Side-chain replacements in a minibinder against a Helicobacter anseris Knr4/Smi1-like protein

The target is a Knr4/Smi1-like domain-containing protein from Helicobacter anseris, possibly a single domain of it.

Target sequence: MINRVKTIEDSLKITLPKDYAKFINNIGYYDGEYYEVYGFLESFENIDDYPCVIGVTKRYRKDHPLFKQTEIAIHFDEYLNTIVSIDCEDGAVYNTSFLEKEKIAKNFEEWFKDLLRIENKAIQEEQNL

The starting design is a helical minibinder of 64 residues: NAELRFERDHVKIFIKNAEKKIKRLERLLAKGKNVEEIRRMIADAEERKAELEAEYAEYEEALA

The two are predicted to dock like this:
Amino acid sequence: MINRVKTIEDSLKITLPKDYAKFINNIGYYDGEYYEVYGFLESFENIDDYPCVIGVTKRYRKDHPLFKQTEIAIHFDEYLNTIVSIDCEDGAVYNTSFLEKEKIAKNFEEWFKDLLRIENKAIQEEQNL
Amino acid sequence: NAELRFERDHVKIFIKNAEKKIKRLERLLAKGKNVEEIRRMIADAEERKAELEAEYAEYEEALA
Repeated sequence: MINRVKTIEDSLKITLPKDYAKFINNIGYYDGEYYEVYGFLESFENIDDYPCVIGVTKRYRKDHPLFKQTEIAIHFDEYLNTIVSIDCEDGAVYNTSFLEKEKIAKNFEEWFKDLLRIENKAIQEEQNL
Repeated sequence: NAELRFERDHVKIFIKNAEKKIKRLERLLAKGKNVEEIRRMIADAEERKAELEAEYAEYEEALA
């Protein structure tokens, strides 16, 4: 039997914040109409590739100079061209661009709640076309 | 060649998002409202997707 949280923590050598661990256990992965949140499901064929949080995080750790070894990648903002991450040291959510890093939420729970609000608004607006 | 892998991986994300947009627009088209405008939006999204696929192929060739 696979423990999702332990698999991520062992693979990435970090301890997940409790709110993201809860998302992993309850949902595992979010693939919305407009927004995607990286995670882990037992059905993923290759954990080293998108959209698995393990694979995405390893790629950014390797290739992006501002991406910290304590961070996990949870989303990519196409509009801003930024990596969205949780820093597991403080539990906060950051945007990372080529030149800078900016804290954008105090934790995953706040970030994900706002993401879902935006997602639902976009769905409703599109239905009114 | 970290920069090229970064660019390629992100173009792949953009292609997935374009595909999602096309599917959403096709569902709206089936409703029968604003058909002409929605068809135009689909055509624009298909063109964007084709441009991204060409970019992806160029990055793949460069990384080979």

The site on the target combines aromatic residues (Tyr50, Tyr60, Phe76) with acidic ones (Asp31, Glu33, Asp63, Glu78, Glu126), and the binder lays its first helix across them. All structures and binding outcomes here are computed, and none has been measured. Each trial alters the baseline, the best design so far.

Trial 1 is K12L + R24E. Binder Lys12 forms a salt bridge with target Asp49, while binder Arg24 bridges to Glu126 and hydrogen-bonds to Tyr34 and the Glu33 backbone. Carrying these replacements, the modelled complex appears far less stable than the baseline. No reliable pose emerges. Putting a carboxylate between two target glutamates is a likely cause, though the Lys12 bridge is removed too.

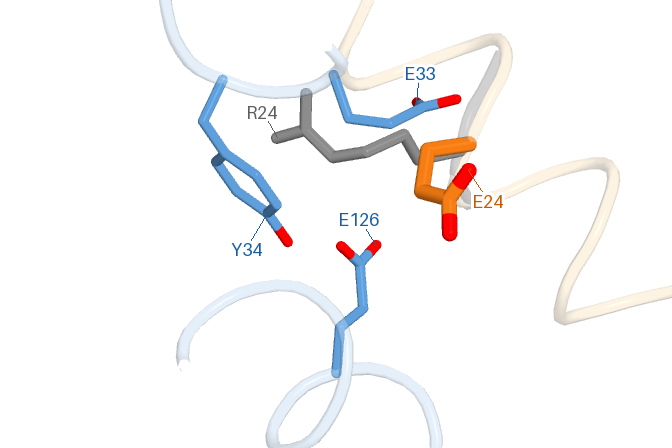
R24E laid onto the earlier pose by target Glu33, Tyr34 and Glu126, with the old side chain gray, the new one orange and target residues blue. These views use one predicted model apiece and draw its polar contacts as dashes; the text follows the consensus of the predictions, so the two can differ.

Trial 2, H10W + R24H, changes Arg24 along with binder His10, which hydrogen-bonds to target Tyr60 and rests against Phe76. If this pair goes ahead, the baseline is predicted to be much the better binder. The variant has no trustworthy placement. Tryptophan may crowd position 10, and histidine lacks arginine's reach and dependable charge.

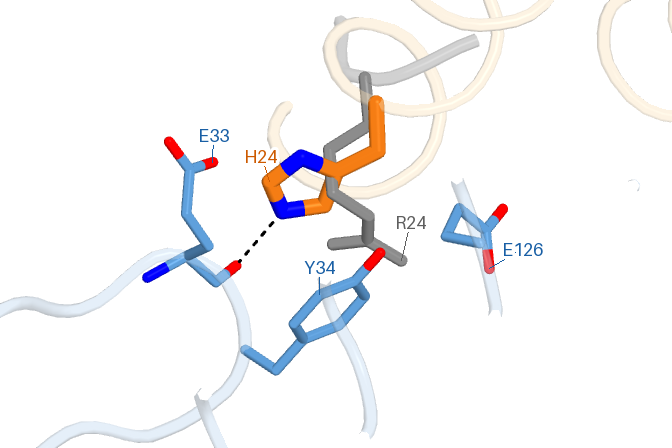
R24H with target Glu33, Tyr34 and Glu126.

Trial 3 is F6Q + R24K. Binder Phe6 lies against target Tyr60 and His64, at the opposite end of the site from the Arg24 network. Think of this pair as a large predicted downgrade to binding. The pose is again uncertain. Glutamine gives up hydrophobic surface, while lysine keeps the charge but offers fewer hydrogen bonds, and either could be responsible.

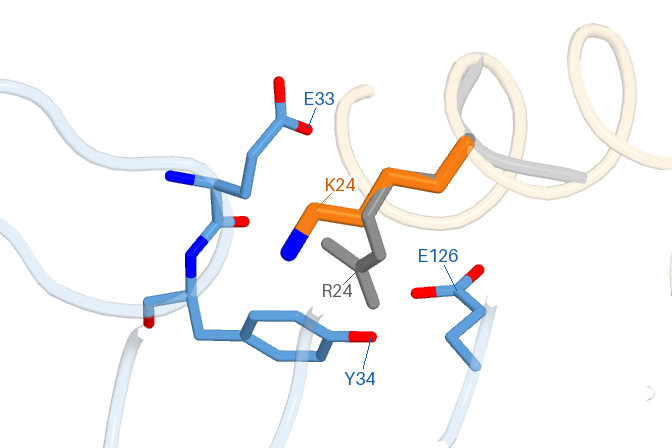
R24K laid onto the earlier pose by target Glu33, Tyr34 and Glu126.

Trial 4 is K20H + M41L. Binder Lys20 pairs with target Asp31 and hydrogen-bonds to the Gly32 backbone, and Met41, on the second helix, only grazes target Leu129. With these replacements, the computed complex looks much less stable than the baseline. It settles into no dependable arrangement, plausibly because a short, mostly neutral histidine cannot hold Asp31.

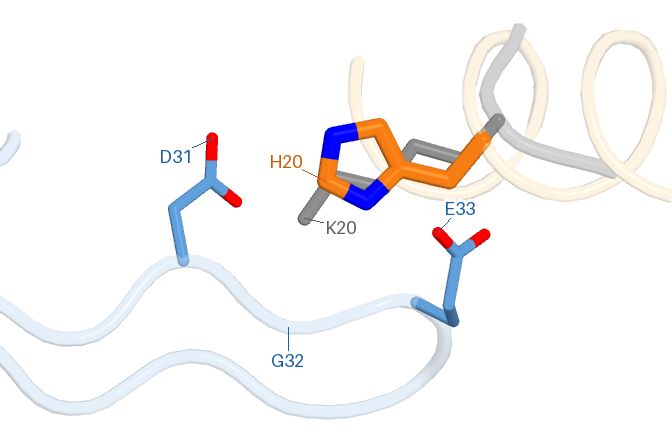
K20H with target Asp31, Gly32 and Glu33.

Trial 5, R24Y + L25F, puts aromatic rings in place of the binder's Arg24 and its neighbor Leu25, which brushes target Glu126. If both go in, the baseline is expected to bind far better. No clear pose is found. Tyrosine cannot form a salt bridge, and two adjacent rings may fit poorly against this acidic patch.

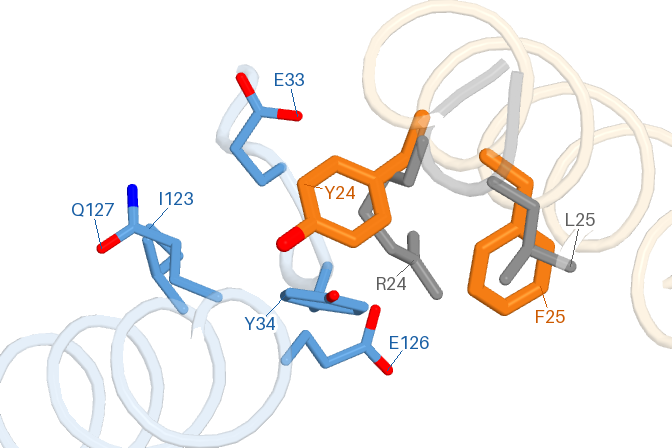
R24Y + L25F with target Glu33, Tyr34, Ile123, Glu126 and Gln127.

Trial 6 is A2P + F14R + E47R. In the binder, Ala2 touches target Asp63, Phe14 lies against target Phe76 and Glu78, and Glu47 has no lasting contact. Think of this set as a predicted upgrade to binding, and it becomes the baseline. Arg14 keeps both contacts and adds a salt bridge to Glu78, plus hydrogen bonds to that residue's backbone and to Asn81. Pro2 still meets Asp63, Arg47 stays out of contact, and the binder's Lys12 bridge disappears. Arginine probably helps by offering an aliphatic stem to the ring and a charged tip to the acid, though it is not tested alone.

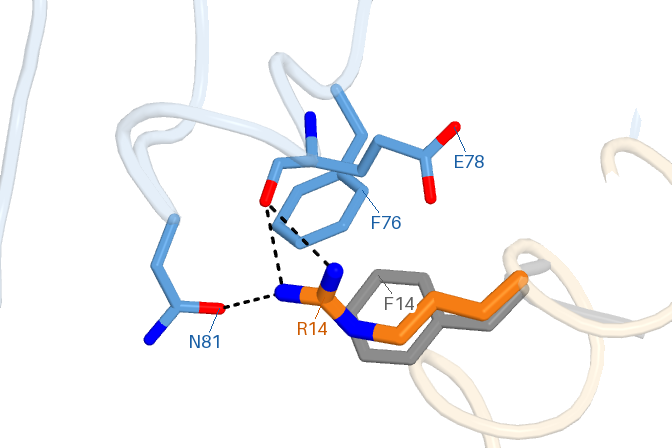
F14R with target Phe76, Glu78 and Asn81.

Trial 7 is N17R + R24K. Binder Asn17 hydrogen-bonds to target Glu78, and Arg24 still links Glu33, Tyr34 and Glu126. Carrying this pair, the predicted complex is far less stable than the baseline. The pose shifts: Arg17 meets Tyr50 and Glu78, Lys24 turns to Asp31, and binder Pro2 and Arg5 lose Asp63. New salt bridges seem not to repay the loss of the original alignment.

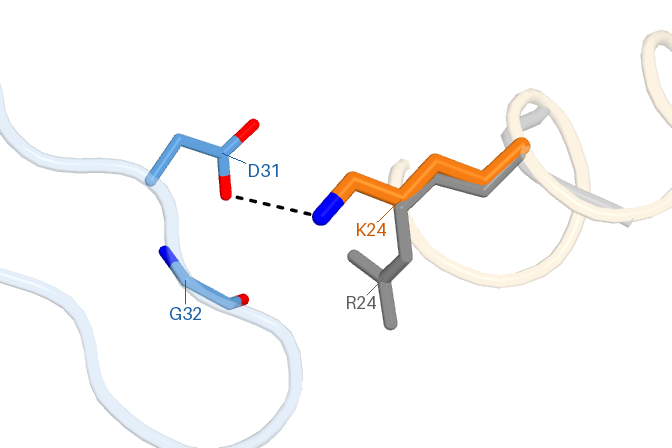
R24K by target Asp31 and Gly32, with the old binder laid onto the new pose.

Trial 8 is I13M + K20S. Binder Ile13 sits against target Tyr50 and Phe76, and Lys20 holds Asp31 and Gly32. Should these go ahead, the baseline is predicted to remain the better binder by a wide margin. The variant cannot be placed with confidence. Serine, like histidine earlier, removes the long cation at position 20, although methionine's flexibility may also cost something.

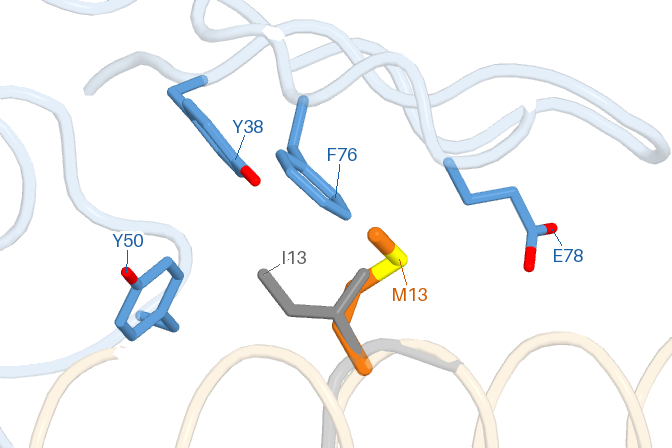
I13M laid onto the earlier pose by target Tyr38, Tyr50, Phe76 and Glu78.

Trial 9, A18V + E37K, changes two binder residues with no steady target contact, one on each of the first two helices. Think of it as an upgrade to computed binding, and both replacements are carried forward. Val18 remains out of contact, and Lys37 just reaches target Leu129. Binder Phe6 gains Asp63 but loses Ile83, and His10 loses some contact with Tyr60. These changes do not explain the gain, though added positive charge may suit an acidic target.

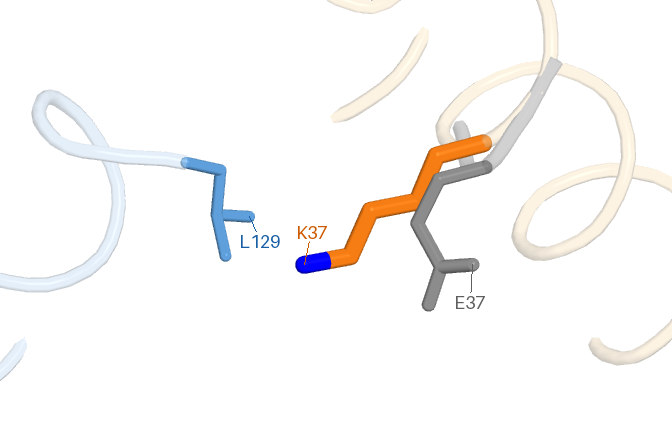
E37K with target Leu129.

Trial 10 is P2G + D9G + I13Y. Binder Pro2 touches target Asp63, Asp9 contacts Tyr50 and bridges to Arg59, and Ile13 meets Tyr50 and Phe76. With all three replaced, the modelled complex appears much less stable than the baseline. Tyr13 keeps both aromatic contacts and hydrogen-bonds to Arg59, but the glycines make almost no contact, and binder Arg14 loses its salt bridge. Lost side chains and a floppier helix are the likely costs.

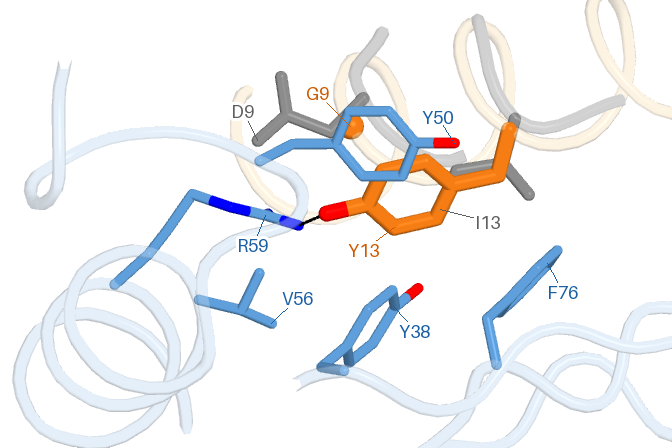
I13Y + D9G with target Tyr38, Tyr50, Val56, Arg59 and Phe76.

Trial 11 is R5E + M41D. Binder Arg5 pairs with target Asp63 but lies near the like-charged Lys62, and Met41 now rests on target Leu129. If this pair is adopted, the baseline is expected to be far the stronger binder. Glu5 bridges to Lys62 instead of Asp63, Asp41 leaves Leu129, and binder Pro2 and Asp9 each lose a contact. Relieving one repulsion apparently cannot offset these losses and the extra negative charge.

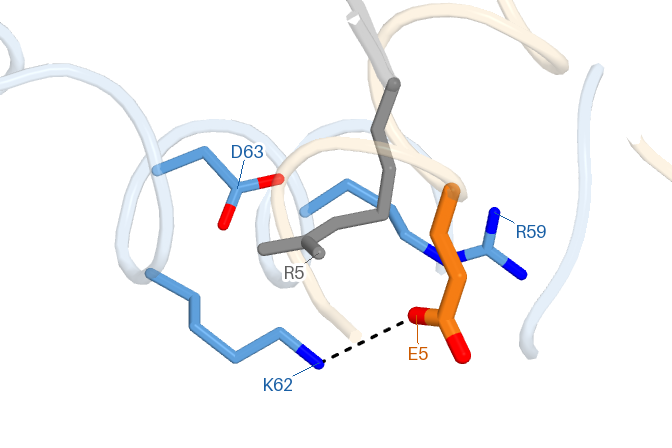
R5E with target Arg59, Lys62 and Asp63.

Trial 12 is P2N + R14N + N17H. Binder Pro2 meets target Asp63, Arg14 engages Phe76, Glu78 and Asn81, and Asn17 also bonds to Glu78. Think of these as a steep downgrade to predicted binding. Asn2 and His17 preserve their predecessors' contacts, but Asn14 retains only Phe76, which points to the lost arginine bonds as the probable cause.

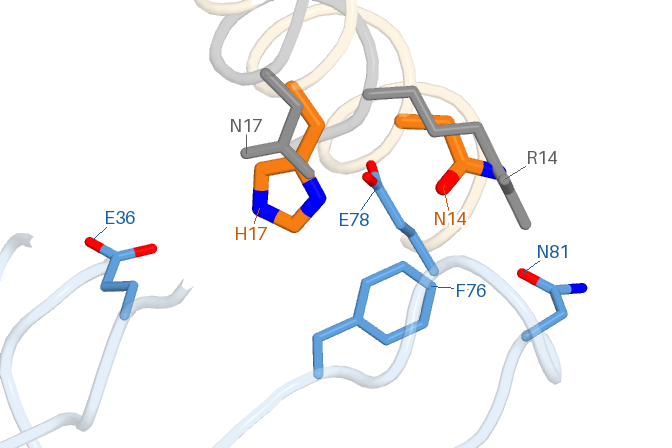
R14N + N17H with target Glu36, Phe76, Glu78 and Asn81.

Trial 13 is D9A + H10F + L25M. Binder Asp9 bridges to target Arg59, His10 bonds to Tyr60, and Leu25 skims Glu126 and Leu129. Carrying this set, the computed complex appears far less stable than the baseline. No reliable pose results, perhaps because neither alanine nor phenylalanine can make the polar bonds of the residues they displace.

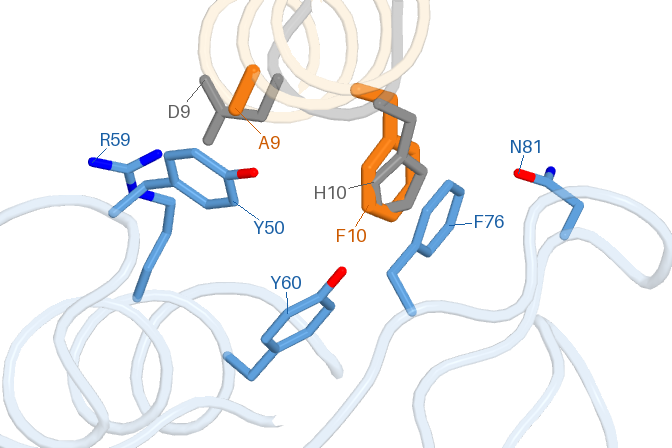
H10F + D9A with target Tyr50, Arg59, Tyr60, Phe76 and Asn81.

Trial 14 is F6V + K20Y. Binder Phe6 touches target Arg59, Tyr60, Asp63 and His64, while Lys20 holds Asp31 and Gly32. If these go ahead, the baseline is predicted to bind much better. The binder shifts, leaving Val6 without a steady partner and Tyr20 only brushing Arg59. Valine may be too small, and position 20 has once more lost its charge.

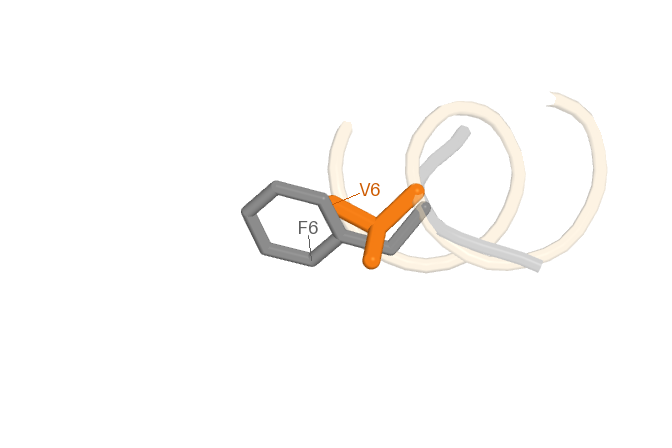
F6V, with the old binder laid onto the new pose.

Trial 15, F6L + I13F, changes binder Phe6, by target Tyr60 and His64, and Ile13, by Tyr50 and Phe76. Think of it as roughly neutral for predicted binding, so the baseline stays. Leu6 trades Arg59 for Phe98, Phe13 keeps both aromatic partners, and binder Arg14 loses its salt bridge. Both positions seem to accept other sizeable hydrophobes, unless opposing effects cancel.

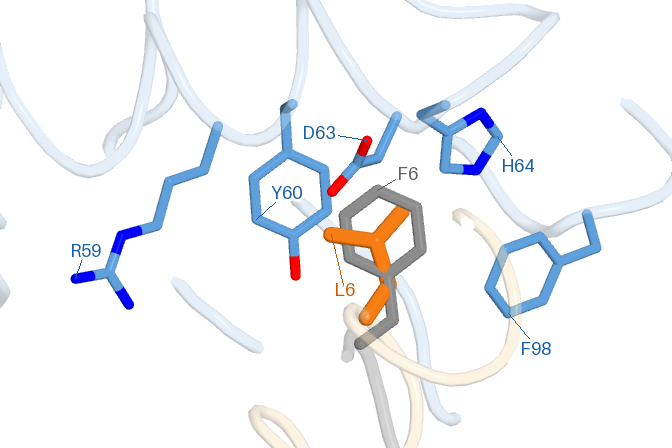
F6L with target Arg59, Tyr60, Asp63, His64 and Phe98.

Trial 16 is P2A + F6I. Binder Pro2, which touches target Asp63, returns to alanine, and Phe6 again starts from Arg59, Tyr60, Asp63 and His64. Carrying this pair, the modelled complex appears more stable than the baseline and takes its place. Ala2 keeps Asp63, Ile6 contacts Tyr60, Asp63, His64 and Phe98, and binder His10 regains fuller contact with Tyr60. Isoleucine may fit this pocket more snugly, but leucine reached the same partners, and Ala2 could share the credit.

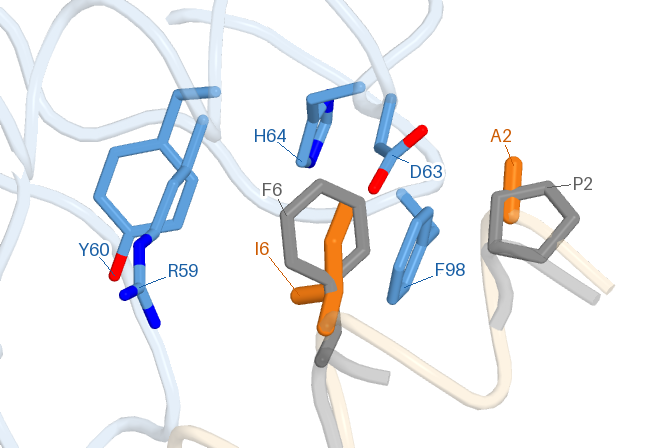
F6I + P2A with target Arg59, Tyr60, Asp63, His64 and Phe98.

Trial 17 is R27N + N34L. Binder Arg27 bridges to target Glu33, and Asn34, in the binder's loop, hydrogen-bonds to the backbone of target Leu129. If both go ahead, the baseline is expected to be the better binder. Asn27 makes no lasting contact, and Leu34 leans on Leu129 without the hydrogen bond. One hydrophobic contact seems a poor exchange for two polar links.

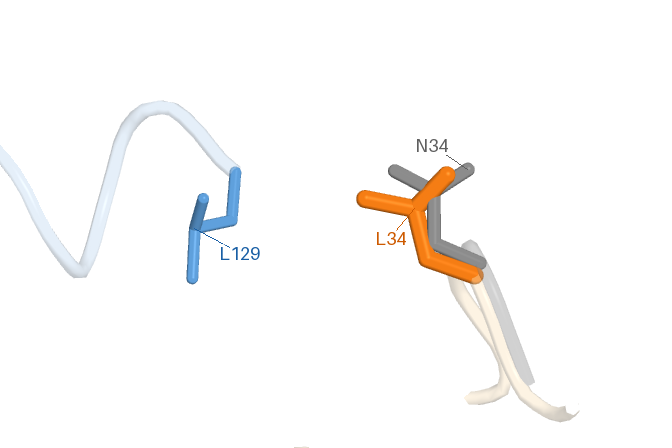
N34L with target Leu129.

Trial 18 is E7D + R14E. Binder Glu7 grazes target Asn81 and Phe98, while Arg14 lies on Phe76 and Glu78 and hydrogen-bonds to Asn81 and the Glu78 backbone. Think of this pair as a predicted downgrade to binding. Asp7 still brushes Phe98, but Glu14 loses the arginine's contacts and sits near the like-charged Glu78, a likely source of repulsion.

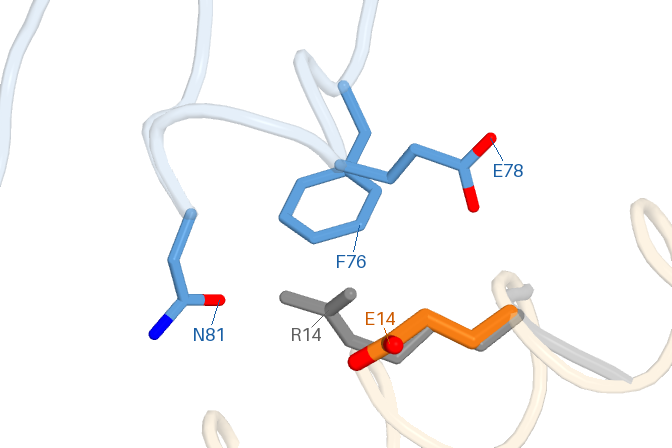
R14E with target Phe76, Glu78 and Asn81.

Trial 19 is H10D + E36D. Binder His10 bonds to target Tyr60 and lies against both that ring and Phe76, whereas the binder's Glu36 has no steady contact. With these replacements, the computed complex appears far less stable than the baseline. Asp10 keeps the hydrogen bond and Phe76 but no longer nestles against Tyr60, and Asp36 stays out of contact. Binder Lys16 also loses its bonds to target Tyr29 and Glu36. A carboxylate among aromatic rings is probably costly to strip of water.

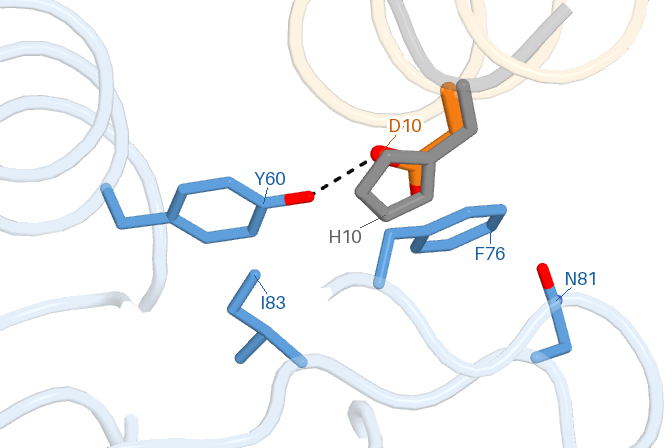
H10D with target Tyr60, Phe76, Asn81 and Ile83.

The best design overall comes from trial 16 and carries F6I + F14R + A18V + E37K + E47R. It is predicted to bind far better than the start, with a confidently modelled interface.

Final sequence: NAELRIERDHVKIRIKNVEKKIKRLERLLAKGKNVEKIRRMIADAERRKAELEAEYAEYEEALA

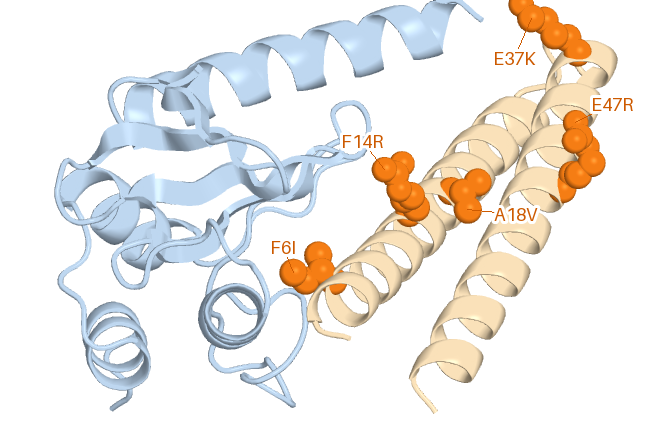
The whole final complex, with the target pale blue, the binder pale orange and side chains that differ from the start as orange spheres.

The predictions favor a helix that offers hydrophobic side chains to the target's aromatic residues and long cations to its acids. Binder position 6 suits isoleucine or a similarly substantial hydrophobe against target Tyr60, His64 and Phe98. Position 13 suits isoleucine, or perhaps phenylalanine, against Tyr50 and Phe76. Between them, histidine at 10 supplies both a ring and a hydrogen bond to Tyr60, and aspartate at 9 pairs with target Arg59.

On the polar side, the favored binder residues are Arg14 and Asn17 at target Glu78, Lys20 at Asp31, and Arg24 among Glu33, Tyr34 and Glu126. Binder Arg5, Lys16 and Arg27 meet further target acids, while Asn34 and Met41 hold target Leu129. The predictions argue against shortening, neutralizing or reversing these cations, putting glycine in the binding helix, or placing a small or polar residue at position 6. Every variant that changes Lys20 or Arg24 fares far worse, even with lysine at 24. Because replacements always come in groups, these preferences for single positions remain inferences.